# Editing an antibody against a Streptomyces DUF4873 protein

Our target was a DUF4873 domain-containing protein from Streptomyces: MSTYQGPATFLVDGVGNATEAELQARASGDGKSWSGWIEASPDVFWKAYRGEELRLRMPDGREGRVVVSDVDPTGFLKVTGGGPAPF

Our starting Fv, with heavy (HC) and light (LC) chains each numbered sequentially: VH: QVHLVQSGAEVKEPGSSVTVSCKASGGSLGSQAISWVRQAPGQGLEWMGGISPSRGTTTSAQRFQGRVTFTADESTTTVYMDLSSLRSDDTAVYYCARFELEFPNKETKHENTLKISWGQGTLVTVSS VL: EIVMTQSPATLSLSSGERATLSCRASRSVDYGLAWYQQKPGQAPRLLIYDADNLQTGFSARFAGSGSGTEFTLTISSLQSEDSAIYYCQQLYYMVPFTFGQGTKVEIK

Structure prediction before any mutation:
């Protein structure tokens, strides 16, 4: 199981939003899965709620497509990757 | 569909404590926060605080700091509000409320899912 | 933090009249605003979400509008069953979610 804790860029329809991420990746029955929590301001939360394509970009430029799978209204979104972990 | 069912009415003495339960029947507690709101007789709605079961985080309004505690028990799908050092102006109907939010994705077509589901309310009367 | 201010405090109208209720936020809440209807002895009922979406089960006589700091709830033809207190609530700053003080609507 790999983990990442640190800065990232949350892309909402191609528009980047700086965040802090706490992610983990592990093997699942049909392949690798990854998920975790990212910080999101109210503006970013509402953009993501209305957005069509969400991605998470690591500091080294690797990206993965995500969906929002949970919310903590104190300012966090849970994201789940749709493909290989970018970390 | 999740329904929030609260414990029954209580009559309390000043200085005592009360625990109000809020059970999410027909499902799990879910991922979104459970908030607590109260309404004194003839008054408006006042947010007290809440708990996010998935992260285990709690918040409380400043005026209740030190007197209110929120806990969750996922095995029984129940959240609890404990209010201590009761006084007569704590007489109110206490509601639990669940923030229902579901992000759209390719597999779901949901009309605007930002909602709050309310429990039926629990009257707490603090005598004298 | 966020203050939600409703006006008027009480709105007394005749059956069939158009009611207009205002809600003002101290900071922009974008479209993150809900309206609730509360009748005596009942929990609040969600009426409008996302500023202008009518909740299933309410008459099309109810309409919400606005964004940012100024929002309006209208009742196009007031009926006796519409007598209630109406609250706005902002959901943009989700903790705390805060309410206006309410507008009482009554039939003369």
């Amino acid at each position: 199981m790999s983990t990442y804790q640190g800065p990232a860029t949350f892309l909402v329809d191609g528009v980047g939003n700086a965040t802090e991420a706490e992610l983990q990746a592990r093997a699942s029955g049909d392949g690798k899965s990854w998920s975790g929590w990212i910080e999101a301001s109210p503006d970013v939360f509402w953009k993501a709620y209305r957005g069509e394509e969400l991605r998470l970009r690591m500091p080294d430029g690797r990206e993965g497509r995500v969906v929002v799978s949970d919310v903590d209204p104190t300012g966090f979104l849970k994201v789940t990757g749709g493909g290989p972990a970018p970390f | 569909q999740v329904h929030l069912v609260q414990s029954g009415a209580e009559v309390k003495e000043p200085g005592s404590s009360v625990t109000v339960s809020c059970k999410a029947s027909g499902g799990s507690l879910g991922s979104q926060a459970i908030s607590w709101v109260r309404q004194a007789p003839g008054q408006g709605l006042e947010w007290m605080g809440g708990i996010s079961p998935s992260r285990g985080t709690t918040t409380s309004a400043q005026r209740f700091q030190g007197r209110v505690t929120f806990t969750a028990d996922e095995s029984t799908t129940t959240v609890y509000m404990d209010l201590s050092s009761l006084r007569s102006d704590d007489t109110a109907v206490y509601y639990c409320a669940r923030f229902e939010l579901e992000f759209p994705n390719k597999e779901t077509k949901h009309e605007n899912t930002l909602k709050i589901s309310w429990g039926q309310g629990t009257l707490v009367t603090v005598s004298s | 933090e966020i203050v939600m201010t409703q006006s008027p405090a009480t709105l007394s109208l005749s059956s069939g009249e158009r009611a207009t209720l205002s809600c003002r936020a101290s900071r922009s809440v974008d479209y993150g605003l809900a309206w609730y209807q509360q009748k005596p002895g009942q929990a609040p009922r969600l009426l409008i979400y996302d500023a202008d979406n009518l909740q299933t089960g309410f008459s099309a006589r109810f309409a919400g509008s606005g964004s940012g700091t100024e929002f309006t709830l209208t009742i196009s033809s007031l009926q006796s069953e519409d007598s209630a207190i109406y609250y706005c609530q902002q959901l943009y700053y989700m903790v705390p979610f805060t309410f206006g003080q309410g507008t009482k609507v009554e039939i003369k």

Every structure and effect here came from a model's prediction of the interface, and nothing was measured.

## 1. HC A33I

We began in CDR-H1, where HC A33 rested against target P73. With A33I on the binder, predicted affinity rose sharply, and this became our baseline. Isoleucine reached target V71 and D72 as well, while HC T59 joined in at P73. The branched side chain probably filled space that alanine had left empty.

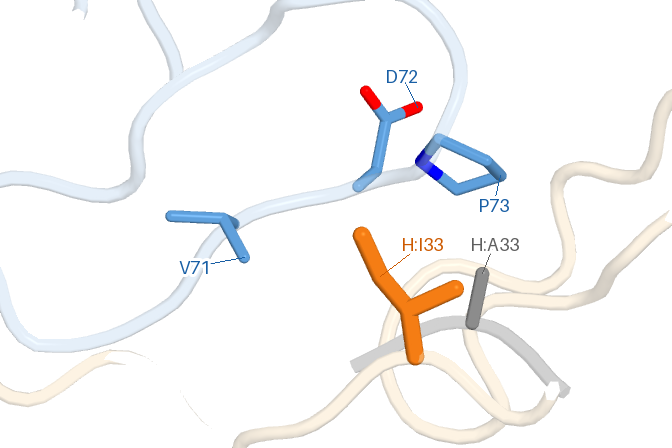
HC A33I beside target V71, D72 and P73, with the old side chain gray, the new one orange and the target blue. In every panel, a dashed line is a polar contact in that particular model; the text follows the consensus of the predictions, so the two can differ.

## 2. HC K106A/LC L91Y

HC K106 only grazed target E52, and LC L91 grazed W46. What this pair produced was weaker predicted binding, so we kept the baseline. Alanine brushed target V67 and tyrosine settled against W46, but HC I33 lost target D72 and HC F103 lost L77. The local gain may have cost fit elsewhere.

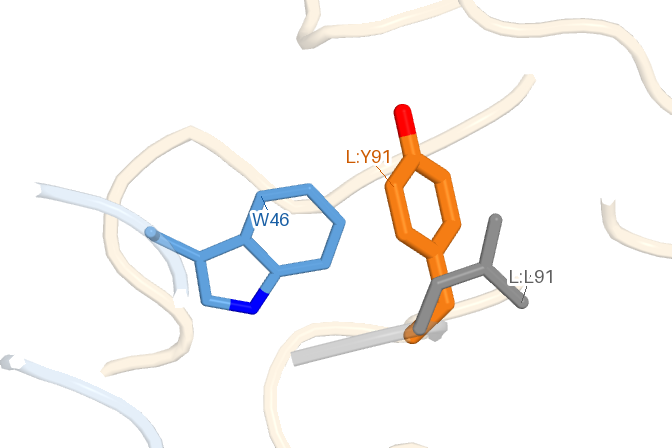
LC L91Y beside target W46.

## 3. LC Y93N/V95S

In CDR-L3, LC Y93 lay against target P42, while LC V95 skimmed P73 and T74. In this mutant, the modelled bond with the target was stronger, and both edits went forward. Asparagine made no lasting contact, and serine just brushed P73. The contacts don't explain the gain, though neither hydrophobic side chain seemed essential.

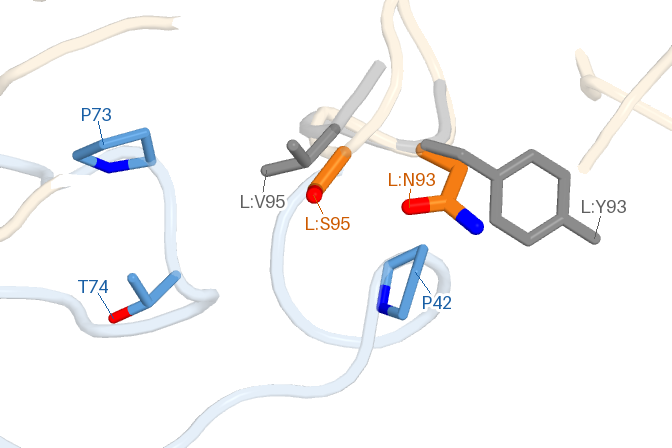
LC Y93N/V95S with target P42, P73 and T74.

## 4. HC I33L/F103L

HC I33 covered target V71, D72 and P73, and HC F103, in CDR-H3, spanned F45, A48, Y49, V68, V71 and L77. What happened to predicted binding was that it fell steeply, and we dropped both edits. L33 kept only target P73, while L103 shifted to S69. Both remained hydrophobic, so shape probably mattered, though we couldn't divide the blame.

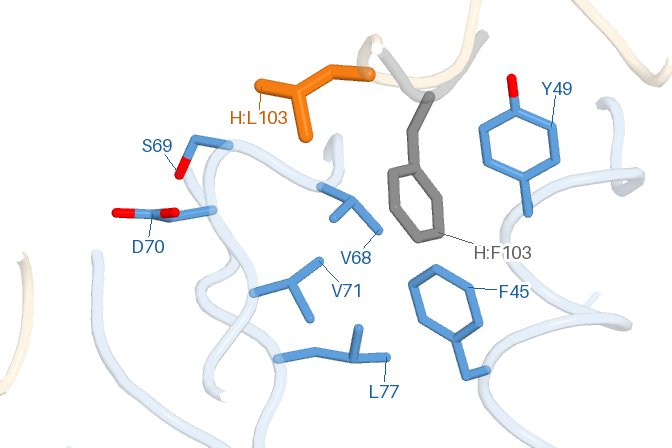
HC F103L with target F45, Y49, V68 to V71 and L77.

## 5. HC L101N/LC D50E

HC L101 sat against target F45, W46, Y49 and V71, and LC D50 hydrogen-bonded to Y49. This mutant's predicted affinity dropped far below the baseline, which stood. Glutamate kept the hydrogen bond, but asparagine left the aromatic rings and merely grazed target D70 and V71. A polar amide was probably a poor match for that greasy patch.

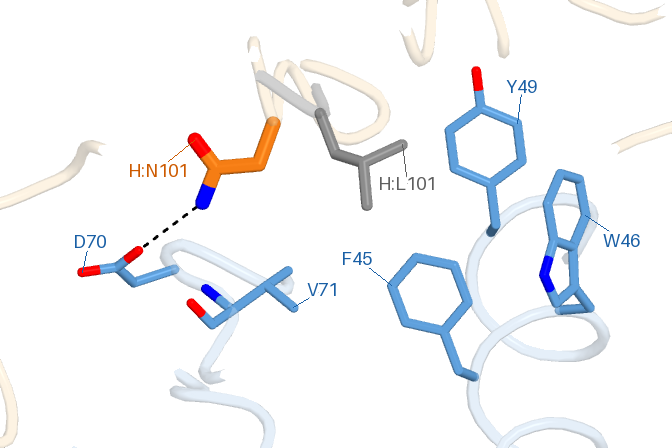
HC L101N with target F45, W46, Y49, D70 and V71.

## 6. LC D30L/D50K

LC D30 formed a salt bridge with target R50, and LC D50 had its hydrogen bond to target Y49. What these edits produced was much weaker modelled binding, so neither stayed. Leucine lay against target D43 and lysine against Y49, with both polar links gone. Removing negative charge and adding positive charge near a target arginine was plausibly costly.

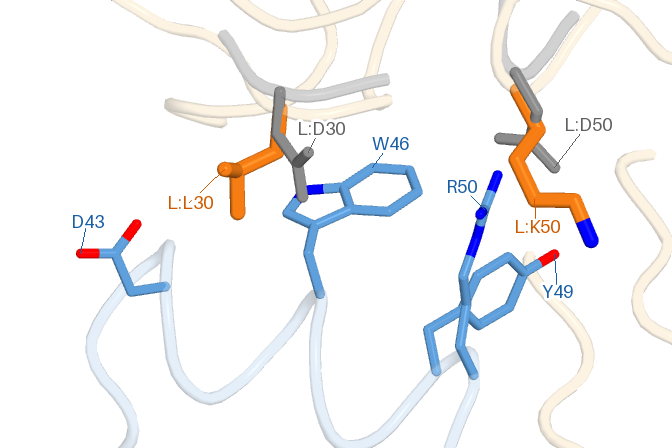
LC D30L/D50K with target D43, W46, Y49 and R50.

## 7. HC P104A

HC P104 leaned on target Y49. In the P104A mutant, the predicted bond was about as strong as in the baseline, which we retained. Alanine, which has the backbone NH that proline lacks, made a backbone hydrogen bond with Y49 and touched target R50. HC N105 and N112 gave up contacts, so gains and losses may have cancelled.

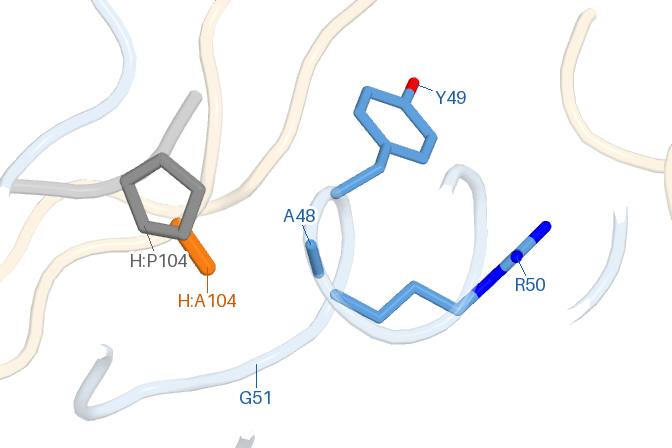
HC P104A with target A48, Y49, R50 and G51.

## 8. HC L114R

HC L114 hydrogen-bonded through its backbone to target Y49. What happened to computed binding with L114R was that it plunged, and we discarded the edit. Arginine hardly reached Y49, and HC I33 lost target V71 and D72. So even a backbone contact can depend on its side chain, perhaps because leucine helped position the loop.

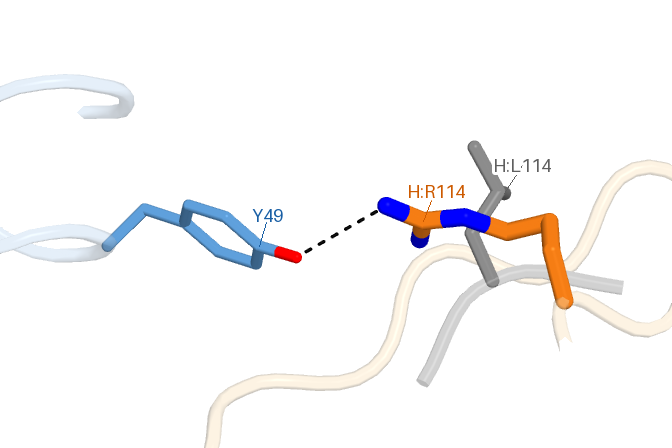
HC L114R near target Y49, with the old binder laid onto the new pose.

## 9. HC G50D/E102S

HC G50 brushed target P73, and HC E102 brushed Y49. With this pair on the binder, predicted affinity decreased, leaving the baseline in place. The new residues made the same faint contacts, but HC I33 lost target D72 and HC T59 lost P73. Aspartate may have crowded that region, although the edits weren't separated.

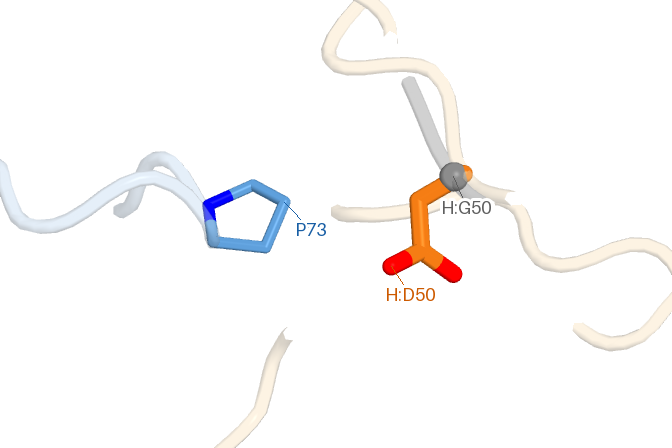
HC G50D beside target P73.

## 10. HC N112V/LC M94F

HC N112 touched target Y49 and hydrogen-bonded to its backbone, while LC M94 rested on F45 and W46. What the mutant produced was weaker predicted binding, and we set it aside. Valine moved to W46, and phenylalanine added target V71, but HC F103 lost A48 and L77. The extra hydrophobic contact apparently couldn't offset the missing hydrogen bond and altered packing.

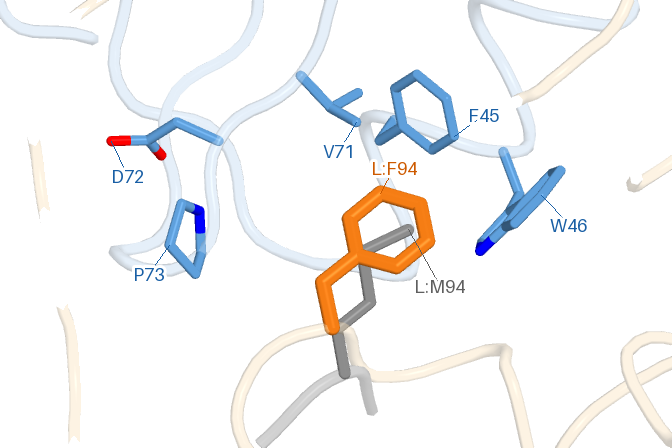
LC M94F with target F45, W46, V71, D72 and P73.

## 11. HC S31F/G50R

HC S31 skimmed target S69, D70 and V71, and HC G50 lay at the edge of P73. In this mutant, the predicted bond was far weaker, so the baseline held. The model couldn't place the binder reliably, leaving no new contacts to read. Either bulky replacement might have been too large.

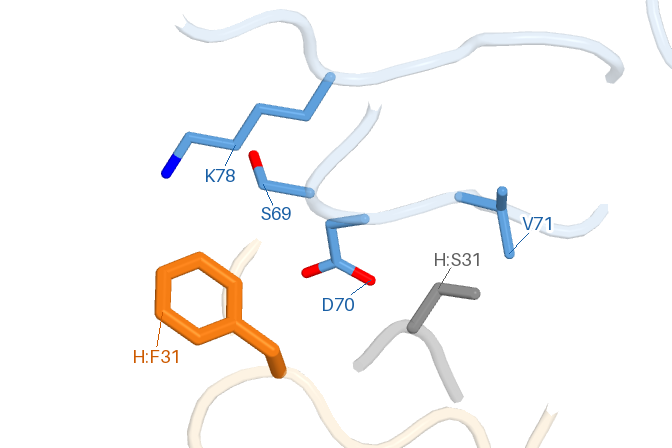
HC S31F near target S69, D70, V71 and K78, with the mutant laid onto the earlier design's pose.

## 12. HC S31N/F103M

Again HC S31 had its light contacts, and HC F103 spread over the hydrophobic patch around target F45 and Y49. What happened to modelled binding was that it went down heavily, and neither edit survived. Asparagine grazed target S69 and D70, while methionine held only V68. A flexible chain probably couldn't replace the broad ring.

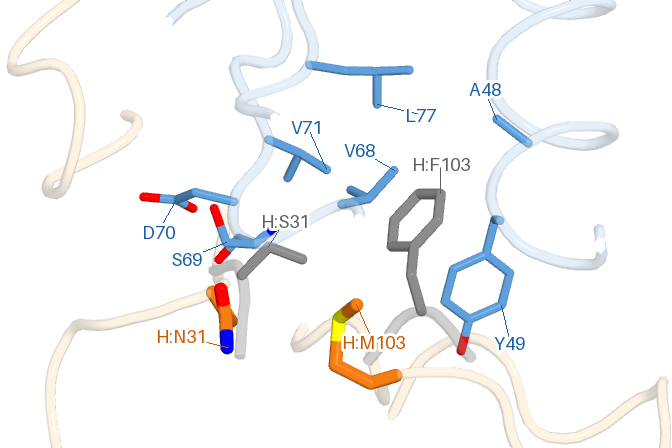
HC S31N/F103M with target A48, Y49, V68 to V71 and L77.

## 13. HC N105D/T113R

HC N105 lay against target V67, and HC T113 just reached Y49. With these edits, predicted affinity roughly matched the baseline, which we kept. Aspartate and arginine preserved those same contacts. Both positions seemed to tolerate charge, at least together, perhaps because they were partly exposed to water.

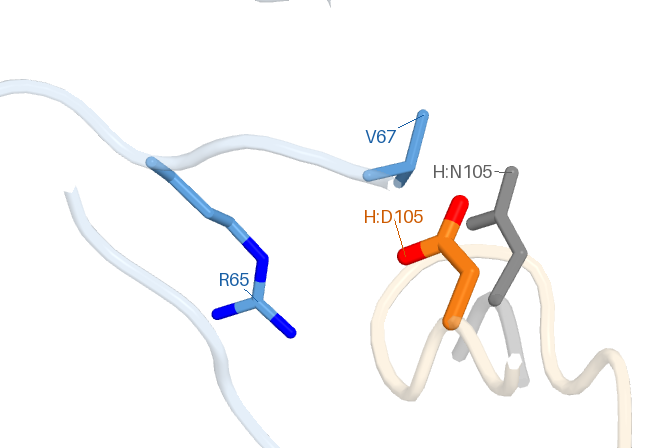
HC N105D with target R65 and V67.

## 14. HC I33Q/E107Y

HC I33 covered target V71 to P73, while HC E107 grazed R65. What this pair produced was far weaker predicted binding, and we left it behind. Tyrosine found no stable partner, and glutamine, like alanine and leucine before it, held only P73. That pattern suggested that isoleucine's branch close to the backbone suited this spot.

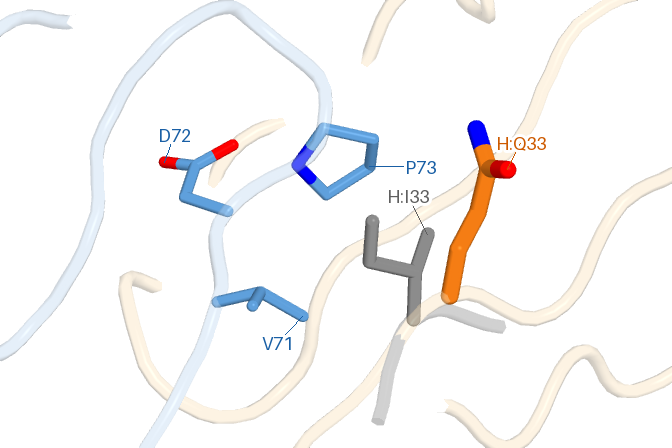
HC I33Q beside target V71, D72 and P73.

## 15. HC G30N/L101F

HC G30 had no lasting target contact, and HC L101 met target F45, W46, Y49 and V71. In this mutant, the predicted bond was stronger, making it our new baseline. Asparagine stayed off the target, while phenylalanine kept the aromatic partners and released V71. LC D50 took over the salt bridge to target R50, leaving LC D30 near the like-charged D43. Ring-against-ring packing was a plausible cause, but it wasn't isolated.

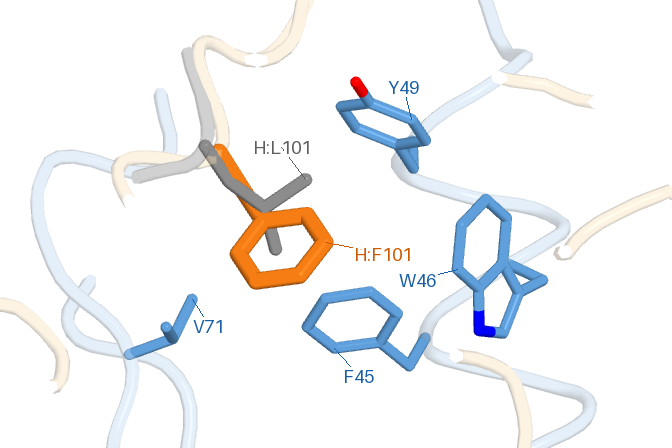
HC L101F with target F45, W46, Y49 and V71.

## 16. HC F103L

HC F103 now touched target F45, A48, Y49, V68 and V71. What happened to predicted binding with F103L alone was that it went down, so phenylalanine stayed. Leucine kept those partners except V71, and LC D50 lost its salt bridge. The smaller side chain probably filled the patch less completely, consistent with the earlier leucine and methionine mutants.

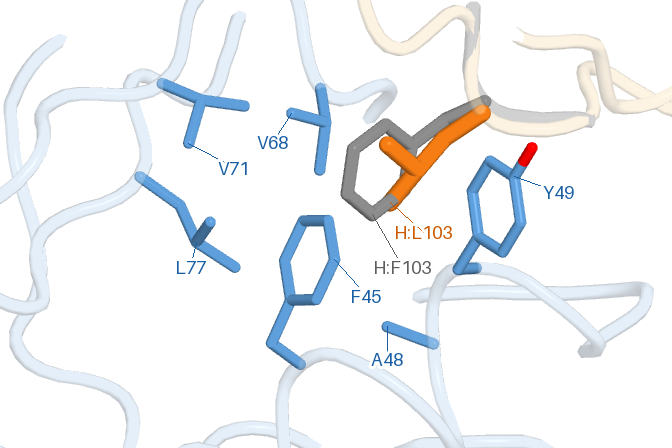
HC F103L with target F45, A48, Y49, V68, V71 and L77.

## What the target wanted

Our best design came from mutant 15 and carried HC G30N/A33I/L101F and LC Y93N/V95S. Its interface was confidently modelled, and its predicted binding far exceeded that of the starting Fv.

Its sequence was: VH: QVHLVQSGAEVKEPGSSVTVSCKASGGSLNSQIISWVRQAPGQGLEWMGGISPSRGTTTSAQRFQGRVTFTADESTTTVYMDLSSLRSDDTAVYYCARFEFEFPNKETKHENTLKISWGQGTLVTVSS VL: EIVMTQSPATLSLSSGERATLSCRASRSVDYGLAWYQQKPGQAPRLLIYDADNLQTGFSARFAGSGSGTEFTLTISSLQSEDSAIYYCQQLYNMSPFTFGQGTKVEIK

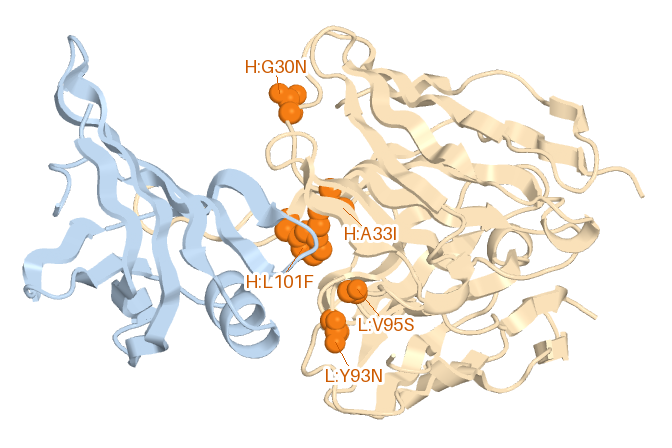
The final complex, with the target pale blue, the binder pale orange and side chains that differ from the start as orange spheres.

The predictions favored hydrophobic side chains of the proper shape. That meant isoleucine at HC 33, against the target's V71–P73 stretch, and phenylalanines at HC 101 and 103, against the helix bearing F45, W46 and Y49. LC L91, Y92 and M94 also lined that helix.

Around this core, the favored design kept an acidic LC residue near target R50 and a backbone hydrogen bond from HC L114 to target Y49. HC S54, R55 and T57, never edited, supplied polar links to target D70 and D72.

The predictions argued against shrinking HC F103 or putting arginine at HC 114. Less certainly, since the edits came in pairs, they disfavored polar residues at HC 33 or 101, larger residues at HC 31 or 50, and removing both acids at LC 30 and 50.